The target is a TfoX/Sxy family protein from Xanthomonadales: MTQGRASKTNLASEYVAYIADQLSAHREVQVKRFFGGVALLANNIQFAIIMKDTLYFCVHPDNRQHYLDRGMGPFTYQTAKGTVSVQRYYEVPADILEDSEILASWMDIAMVDARQ

The starting binder is a nanobody, numbered sequentially along its chain: QVQLVESGGGLVQAGGSLRLSCAASGATFSDLIMTWFRQAPGKEREFVAAVSVDGGMTTYLPSVKGRFTISRDNAKNTVYLQMSSLKPEDTAVYYCGGLNIYAVEDPSDIDYWGQGTQVTVSS

In silico complex, binder last:
């Protein structure tokens, strides 16, 4: 249990708690540290990450176009040698986040993609 | 209570195409993630494709990506599998499956299965 809500993403951040609660209505979700944010797991499958209050779902390389067609991109971070793109995790569109049935459905597809 | 019925299977030459259909009754189809699985003789049933409840997200077994297309028509309570560039190794019984997004049981289990339709690809 951390008190670091103001400075860094932690397991108890308000955004993380909100997303985890929303997804947990569909399937039990575990929250674990993942670099500068958190990973979300269901059935021991890491299907998502949250970085800087943004939710990304796992996507198989062959299926990225679904996100690209909606104007979504991969999680990126800066290093001394430039920007790194994490191509296995794409931002979930806001309209999907606002529709619990569609979101639940996309979560399950992300779990399938995470297995591959 | 919920019934899934596949159709469209048959014998086809290698390189050919088939379109499978799966009609659902007795359920709210819009609550189901729809899937296709297949089972060749002596093999375990394997995942082929899935489509989200809104049709906006799909995923595929890597060996069929680019050759198979899953789609759904929620007005007709039907899911489709368009298969092209068929190969002898695609020979199997194809099963339609449905996963209810409101099910609270094991999330990896398919809730409803069809009876299957045979697809045979000759060389």
């Amino acid at each position: 249990m951390t008190q670091g809500r103001a400075s860094k993403t932690n397991l108890a951040s308000e955004y993380v708690a909100y997303i985890a609660d929303q997804l947990s209505a569909h399937r039990e979700v575990q929250v674990k540290r993942f670099f500068g944010g958190v990973a979300l797991l269901a059935n021991n499958i890491q299907f998502a990450i949250i970085m800087k209050d943004t939710l990304y779902f796992c996507v198989h390389p062959d299926n990225r176009q679904h996100y690209l067609d909606r104007g979504m991109g991969p999680f990126t971070y800066q290093t001394a040698k430039g920007t790194v793109s994490v191509q296995r995790y794409y931002e979930v569109p806001a309209d999907i986040l606002e529709d619990s049935e569609i979101l639940a459905s996309w979560m399950d597809i992300a779990m399938v993609d995470a297995r591959q | 209570q919920v019934q899934l019925v596949e159709s469209g299977g048959g014998l086809v030459q290698a390189g050919g195409s088939l379109r499978l259909s799966c009609a659902a009754s007795g359920a709210t189809f819009s609550d189901l993630i729809m899937t296709w699985f297949r089972q060749a003789p002596g093999k375990e049933r394997e995942f082929v494709a899935a489509v989200s409840v809104d049709g906006g997200m799909t995923t595929y077994l890597p060996s069929v990506k680019g050759r198979f297309t899953i789609s759904r028509d929620n007005a007709k309570n039907t899911v489709y599998l368009q298969m092209s560039s068929l190969k002898p190794e695609d020979t199997a019984v194809y099963y339609c499956g449905g996963l209810n997004i409101y099910a609270v049981e094991d999330p990896s289990d398919i809730d409803y299965w069809g009876q299957g339709t045979q697809v045979t690809v000759s060389s």

Every structure and outcome described here is computed, and none comes from a measurement.

## Variant 1: Ser52Ala

Ser52, in the binder's CDR2 loop, only grazes target Ser105, Trp106 and Ile109. Replacing it with alanine leaves computed binding about the same, so the starting design remains the reference, the best design so far and the basis for the next variant. Alanine makes the same faint contacts, suggesting that the hydroxyl contributes little.

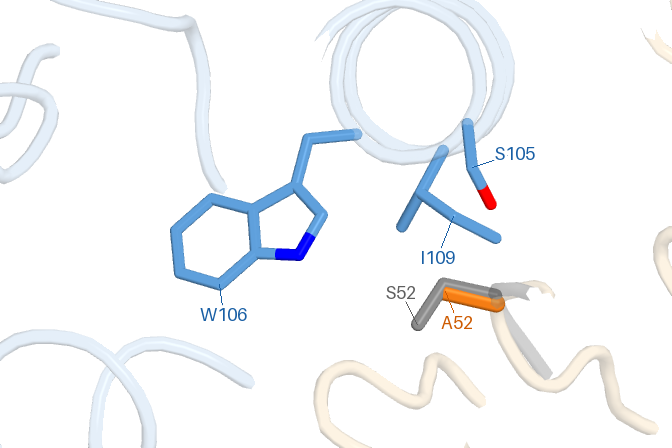
Ser52Ala, with the old side chain in gray, the new one in orange, and target Ser105, Trp106 and Ile109 in blue. Here and below, any dashes link polar atoms that lie close in one sampled model; the discussion ignores those that don't recur across predictions.

## Variant 2: Val53Ala

Alanine replaces binder Val53, which rests against target Ile102 and Ser105 and forms a backbone hydrogen bond to the latter. Predicted affinity falls. No reliable bound structure emerges, but a lone methyl group probably covers Ile102 less well.

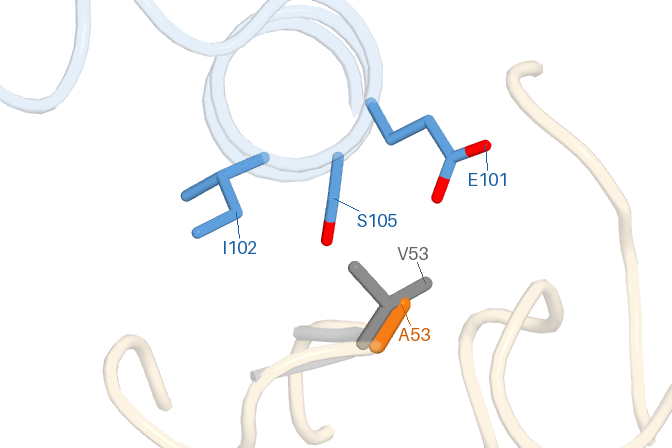
Val53Ala, overlaid on the reference pose, near target Glu101, Ile102 and Ser105.

## Variant 3: Pro107Asp

In CDR3, Pro107 lies against target Arg27. Changing it to aspartate is computed to be unfavorable. Although aspartate could in principle pair with arginine, its placement is uncertain, and proline's packing and rigidity may matter more.

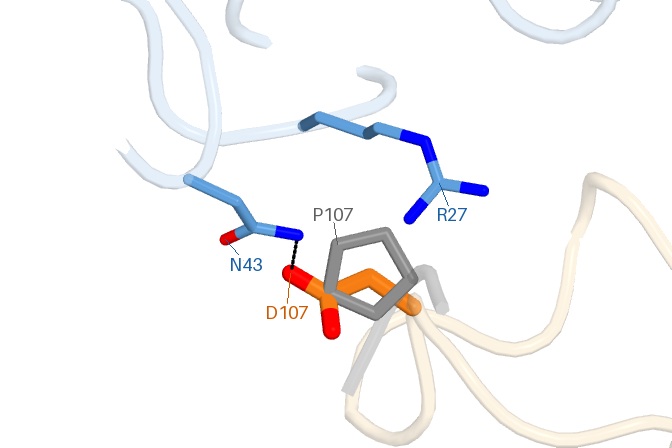
Pro107Asp beside target Arg27 and Asn43.

## Variant 4: Leu99Ser

Leu99 of CDR3, in light contact with target Arg27 and Asp108, becomes serine. The variant underperforms in silico. Its binding geometry is unresolved, and such slight contacts hardly explain the loss; leucine may help support the loop.

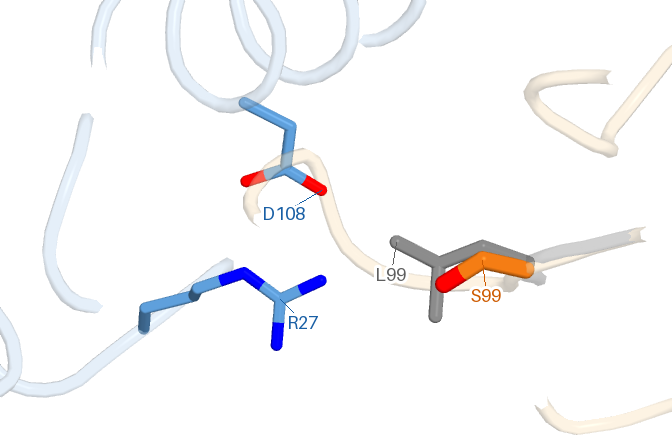
Leu99Ser, overlaid on the reference pose, near target Arg27 and Asp108.

## Variant 5: Gly56Phe and Tyr102Phe

Phenylalanine replaces both CDR2 Gly56, whose backbone hydrogen-bonds to target His66, and CDR3 Tyr102, which touches and hydrogen-bonds to target Glu101. Computed binding goes down, and the new contacts cannot be assigned. Either crowding at position 56 or removal of the tyrosine hydroxyl could be responsible.

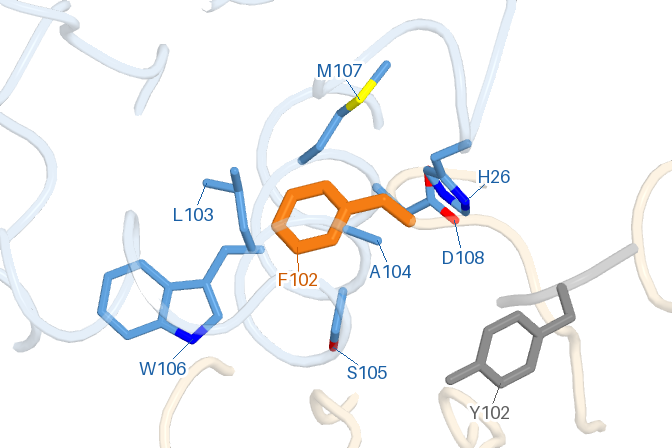
Tyr102Phe, overlaid on the reference pose, with target residues including His26, Ala104 and Ser105.

## Variant 6: Val53Tyr

Binder Val53, seated on target Ile102 and Ser105, now becomes tyrosine. This variant is expected to be a weaker binder. It yields no dependable structure, but together with the alanine result it suggests a site suited to a medium-sized nonpolar group.

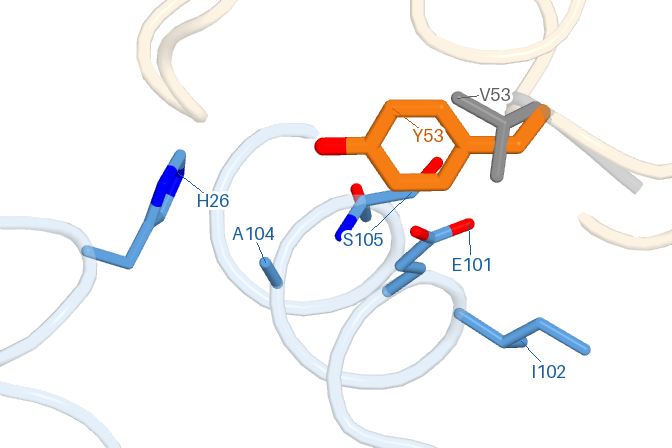
Val53Tyr, overlaid on the reference pose, near target Glu101, Ile102 and Ser105.

## Variant 7: Ser30Gly and Pro107Asp

Ser30 of CDR1, which has no persistent target contact, becomes glycine, while aspartate again replaces the proline against target Arg27. Predicted affinity falls, and the complex is poorly defined. Pro107Asp is unfavorable alone and could account for this; glycine does not rescue it.

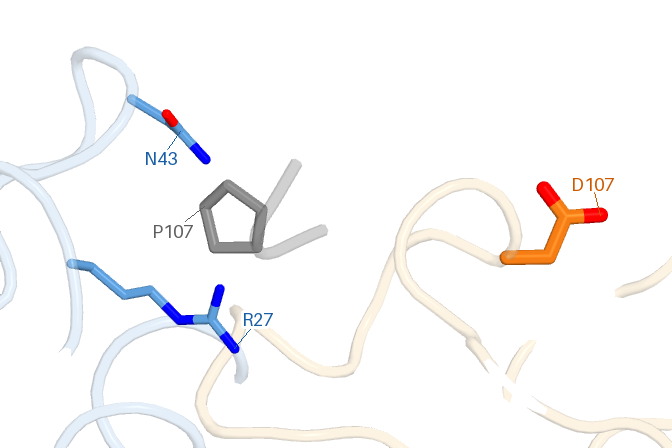
Pro107Asp, overlaid on the reference pose, near target Arg27 and Asn43.

## Variant 8: Gly56Pro and Glu105Tyr

Proline replaces Gly56, the backbone partner of target His66, and tyrosine replaces CDR3 Glu105, which brushes target Arg27. The pair is computed to be unfavorable. Proline might distort the CDR2 turn, but no trustworthy pose is available and the two effects cannot be separated.

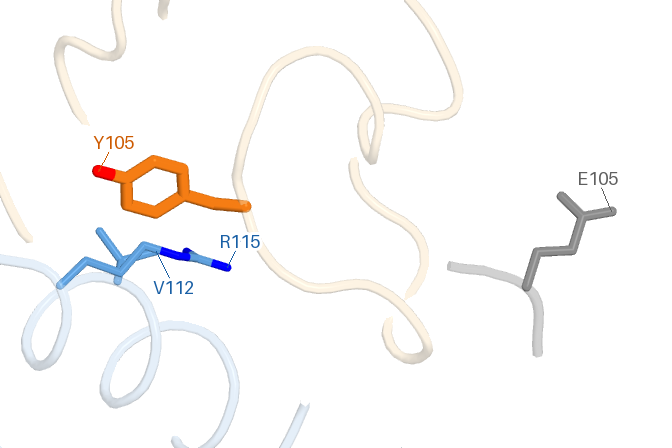
Glu105Tyr, overlaid on the reference pose, near target Val112 and Arg115.

## Variant 9: Met57Leu

Met57 of CDR2 nestles among target His66, Tyr67, Trp106 and Ile109. With leucine in its place, predicted affinity rises, and this variant becomes the reference. Leucine touches the same residues, so the gain may come from filling this largely aromatic, nonpolar patch with a less flexible side chain.

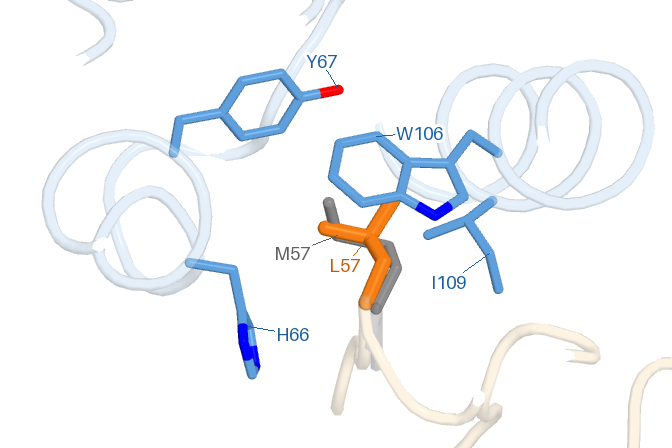
Met57Leu among target His66, Tyr67, Trp106 and Ile109.

## Variant 10: Ala50Ser and Thr58Val

In CDR2, serine replaces Ala50, which just reaches target Ile109, and valine replaces Thr58, which leans on and hydrogen-bonds to target His66. Computed binding goes down sharply, leaving the pose uncertain. Valine resembles threonine in shape but lacks its hydroxyl, while serine brings a polar group near a nonpolar one. Either change could be costly.

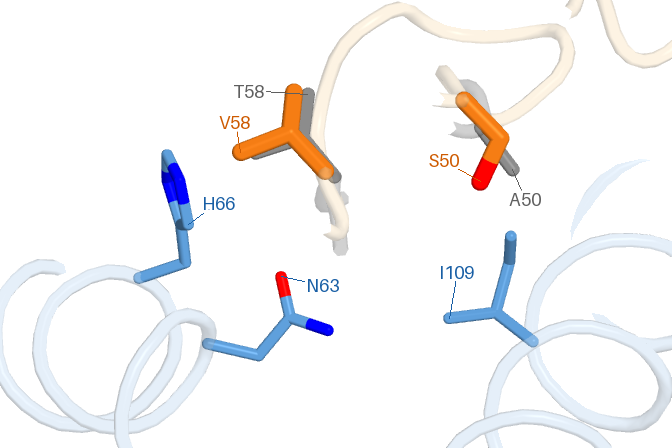
Thr58Val and Ala50Ser with target Asn63, His66 and Ile109.

## Variant 11: Ala103Ser and Val104Ser

Ala103 and Val104 of CDR3, both skimming target His26 and Arg27, become serines. The variant outperforms the reference in silico and replaces it. Ser103 has no lasting target contact and Ser104 only grazes Arg27, so contacts do not explain the gain. Polar groups may simply suit this edge of the interface.

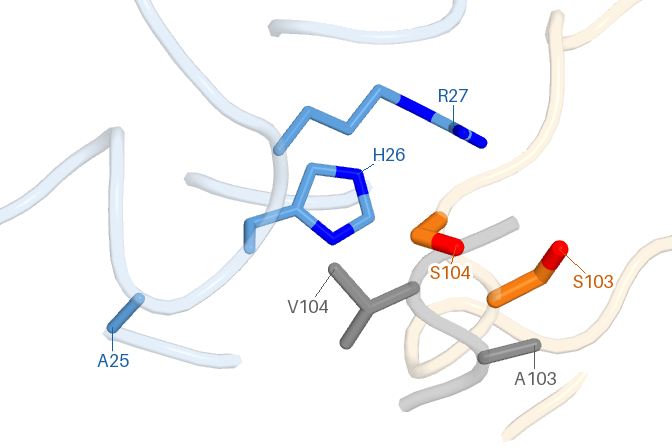
Val104Ser and Ala103Ser near target Ala25, His26 and Arg27.

## Variant 12: Ser103Asp

The binder's new Ser103, without a steady partner on the target, is changed to aspartate. Predicted affinity is essentially unchanged, and serine stays. Aspartate also finds no partner, apparently gaining nothing from the positive charge of target Arg27.

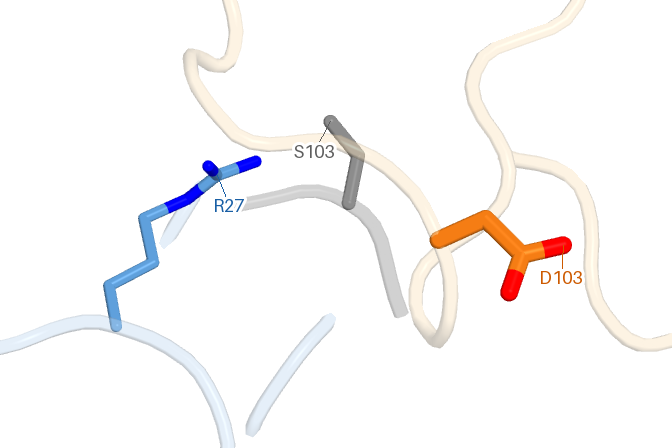
Ser103Asp with target Arg27.

## Variant 13: Glu105Gly

Glycine replaces binder Glu105, whose backbone now hydrogen-bonds to target Arg27. Computed binding goes up, and the substitution joins the reference. Gly105 keeps that bond and adds a backbone bond to target Asn43, perhaps because glycine lets the loop settle closer.

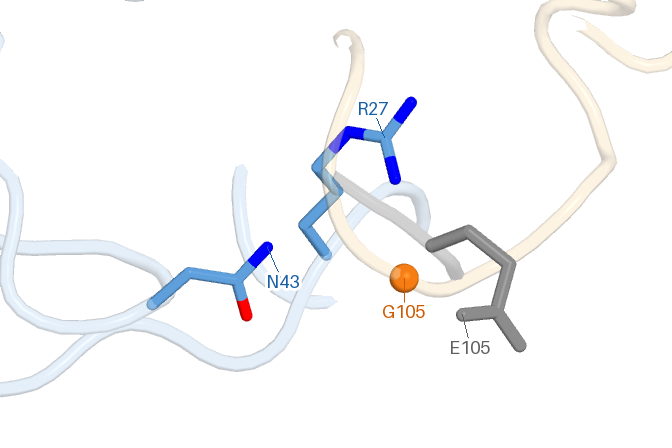
Glu105Gly beside target Arg27 and Asn43.

## Variant 14: Val53Ala

Alanine is tried again at binder Val53, which still contacts target Ile102 and Ser105 in the updated reference. The result is expected to be a weaker binder. The backbone bond to Ser105 survives, but packing against both residues disappears, supporting the inference that valine's bulk matters.

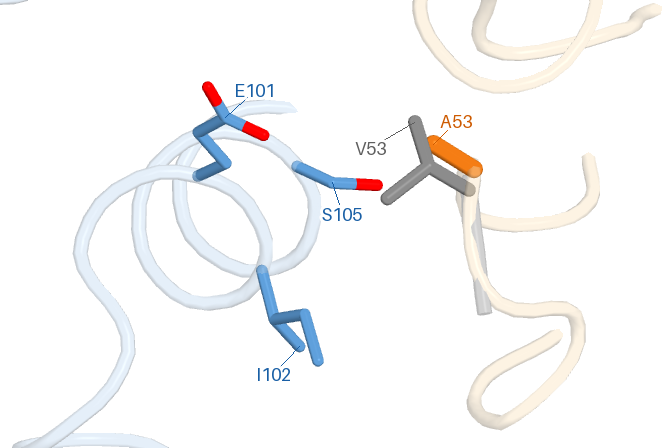
Val53Ala beside target Glu101, Ile102 and Ser105.

## Variant 15: Gly56Ile

Binder Gly56, bonded through its backbone to target His66, becomes isoleucine. Predicted affinity falls steeply. Isoleucine keeps the bond and presses against target His66 and Trp106; binder Asp54 gains a hydrogen bond to Trp106, and Leu57 and Thr58 reach target Asn63. However, Val53 leaves target Ile102, and Thr58 loses both its hydrogen bond and its packing with His66. The added bulk seems to shift CDR2 away from more valuable contacts.

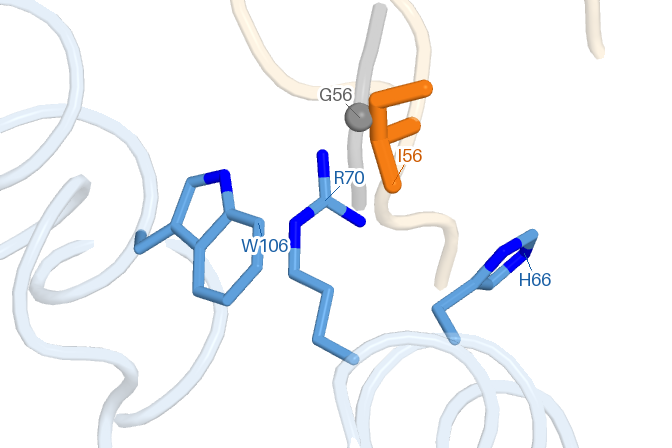
Gly56Ile with target His66, Arg70 and Trp106.

## Variant 16: Ser52Trp

Tryptophan replaces binder Ser52, which lightly touches target Ser105, Trp106 and Ile109. The substitution is computed to be strongly unfavorable, and no convincing pose results. Since alanine is tolerated, the likely problem is size: light contact need not mean spare room.

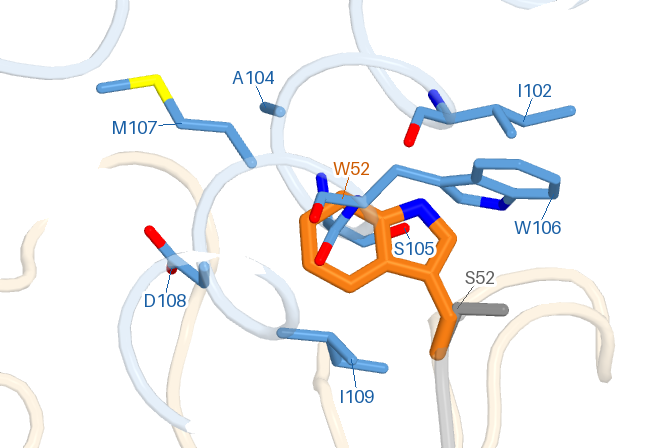
Ser52Trp, overlaid on the reference pose, with target residues including Ser105, Trp106 and Ile109.

## Variant 17: Asp31Arg and Ile33Val

In CDR1, arginine replaces Asp31, which sits near the likewise negative target Glu101, and valine replaces Ile33, which contacts target Ser105 and Asp108. Computed binding goes up, and both substitutions are kept. Arg31 forms a salt bridge with Glu101, while Val33 retains only the Ser105 contact. Binder Ser52 now rests on target Ser105, and Asp54 hydrogen-bonds to target Trp106. Turning repulsion into attraction is a plausible cause, although neither substitution is tested alone.

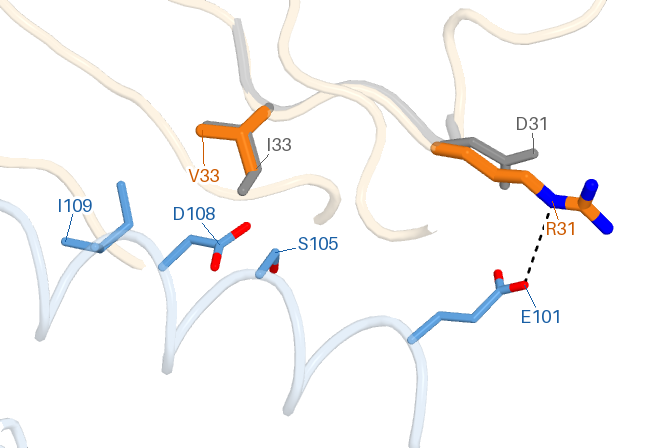
Ile33Val and Asp31Arg with target Glu101, Ser105, Asp108 and Ile109.

## What the target favors

Variant 17 is the best design overall and is expected to be a far stronger binder than the start. It carries Asp31Arg, Ile33Val, Met57Leu, Ala103Ser, Val104Ser and Glu105Gly.

Its sequence is: QVQLVESGGGLVQAGGSLRLSCAASGATFSRLVMTWFRQAPGKEREFVAAVSVDGGLTTYLPSVKGRFTISRDNAKNTVYLQMSSLKPEDTAVYYCGGLNIYSSGDPSDIDYWGQGTQVTVSS

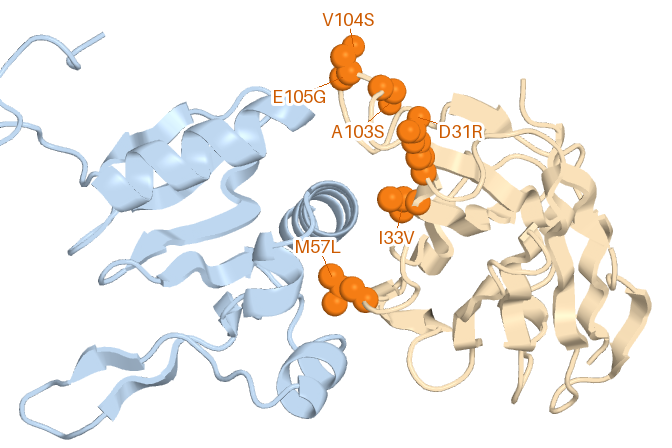
The final complex, with the target in pale blue, the binder in pale orange and the substituted side chains as orange spheres.

The predictions favor a closely fitted CDR2 against the target's helices: valine at 53 on target Ile102 and Ser105, leucine at 57 among His66, Tyr67, Trp106 and Ile109, a small residue at 52 and glycine at 56. The hydrogen bonds from binder Thr58 to target His66 and from Tyr102 to Glu101 appear worth keeping, though the evidence comes from paired substitutions. Binder Phe47, Thr59 and Ile101 also support the modelled interface but are never varied.

Around this core, the favored design has a positive residue at 31 facing target Glu101, valine at 33, leucine at 99 against Asp108 and proline at 107 against Arg27. Small polar residues at 103 and 104 suit CDR3, as does glycine at 105, whose backbone reaches Arg27 and Asn43. The predictions discourage bulk at 52 or 56, shrinking or greatly enlarging Val53, and trading Leu99 or Pro107 for small polar or acidic residues.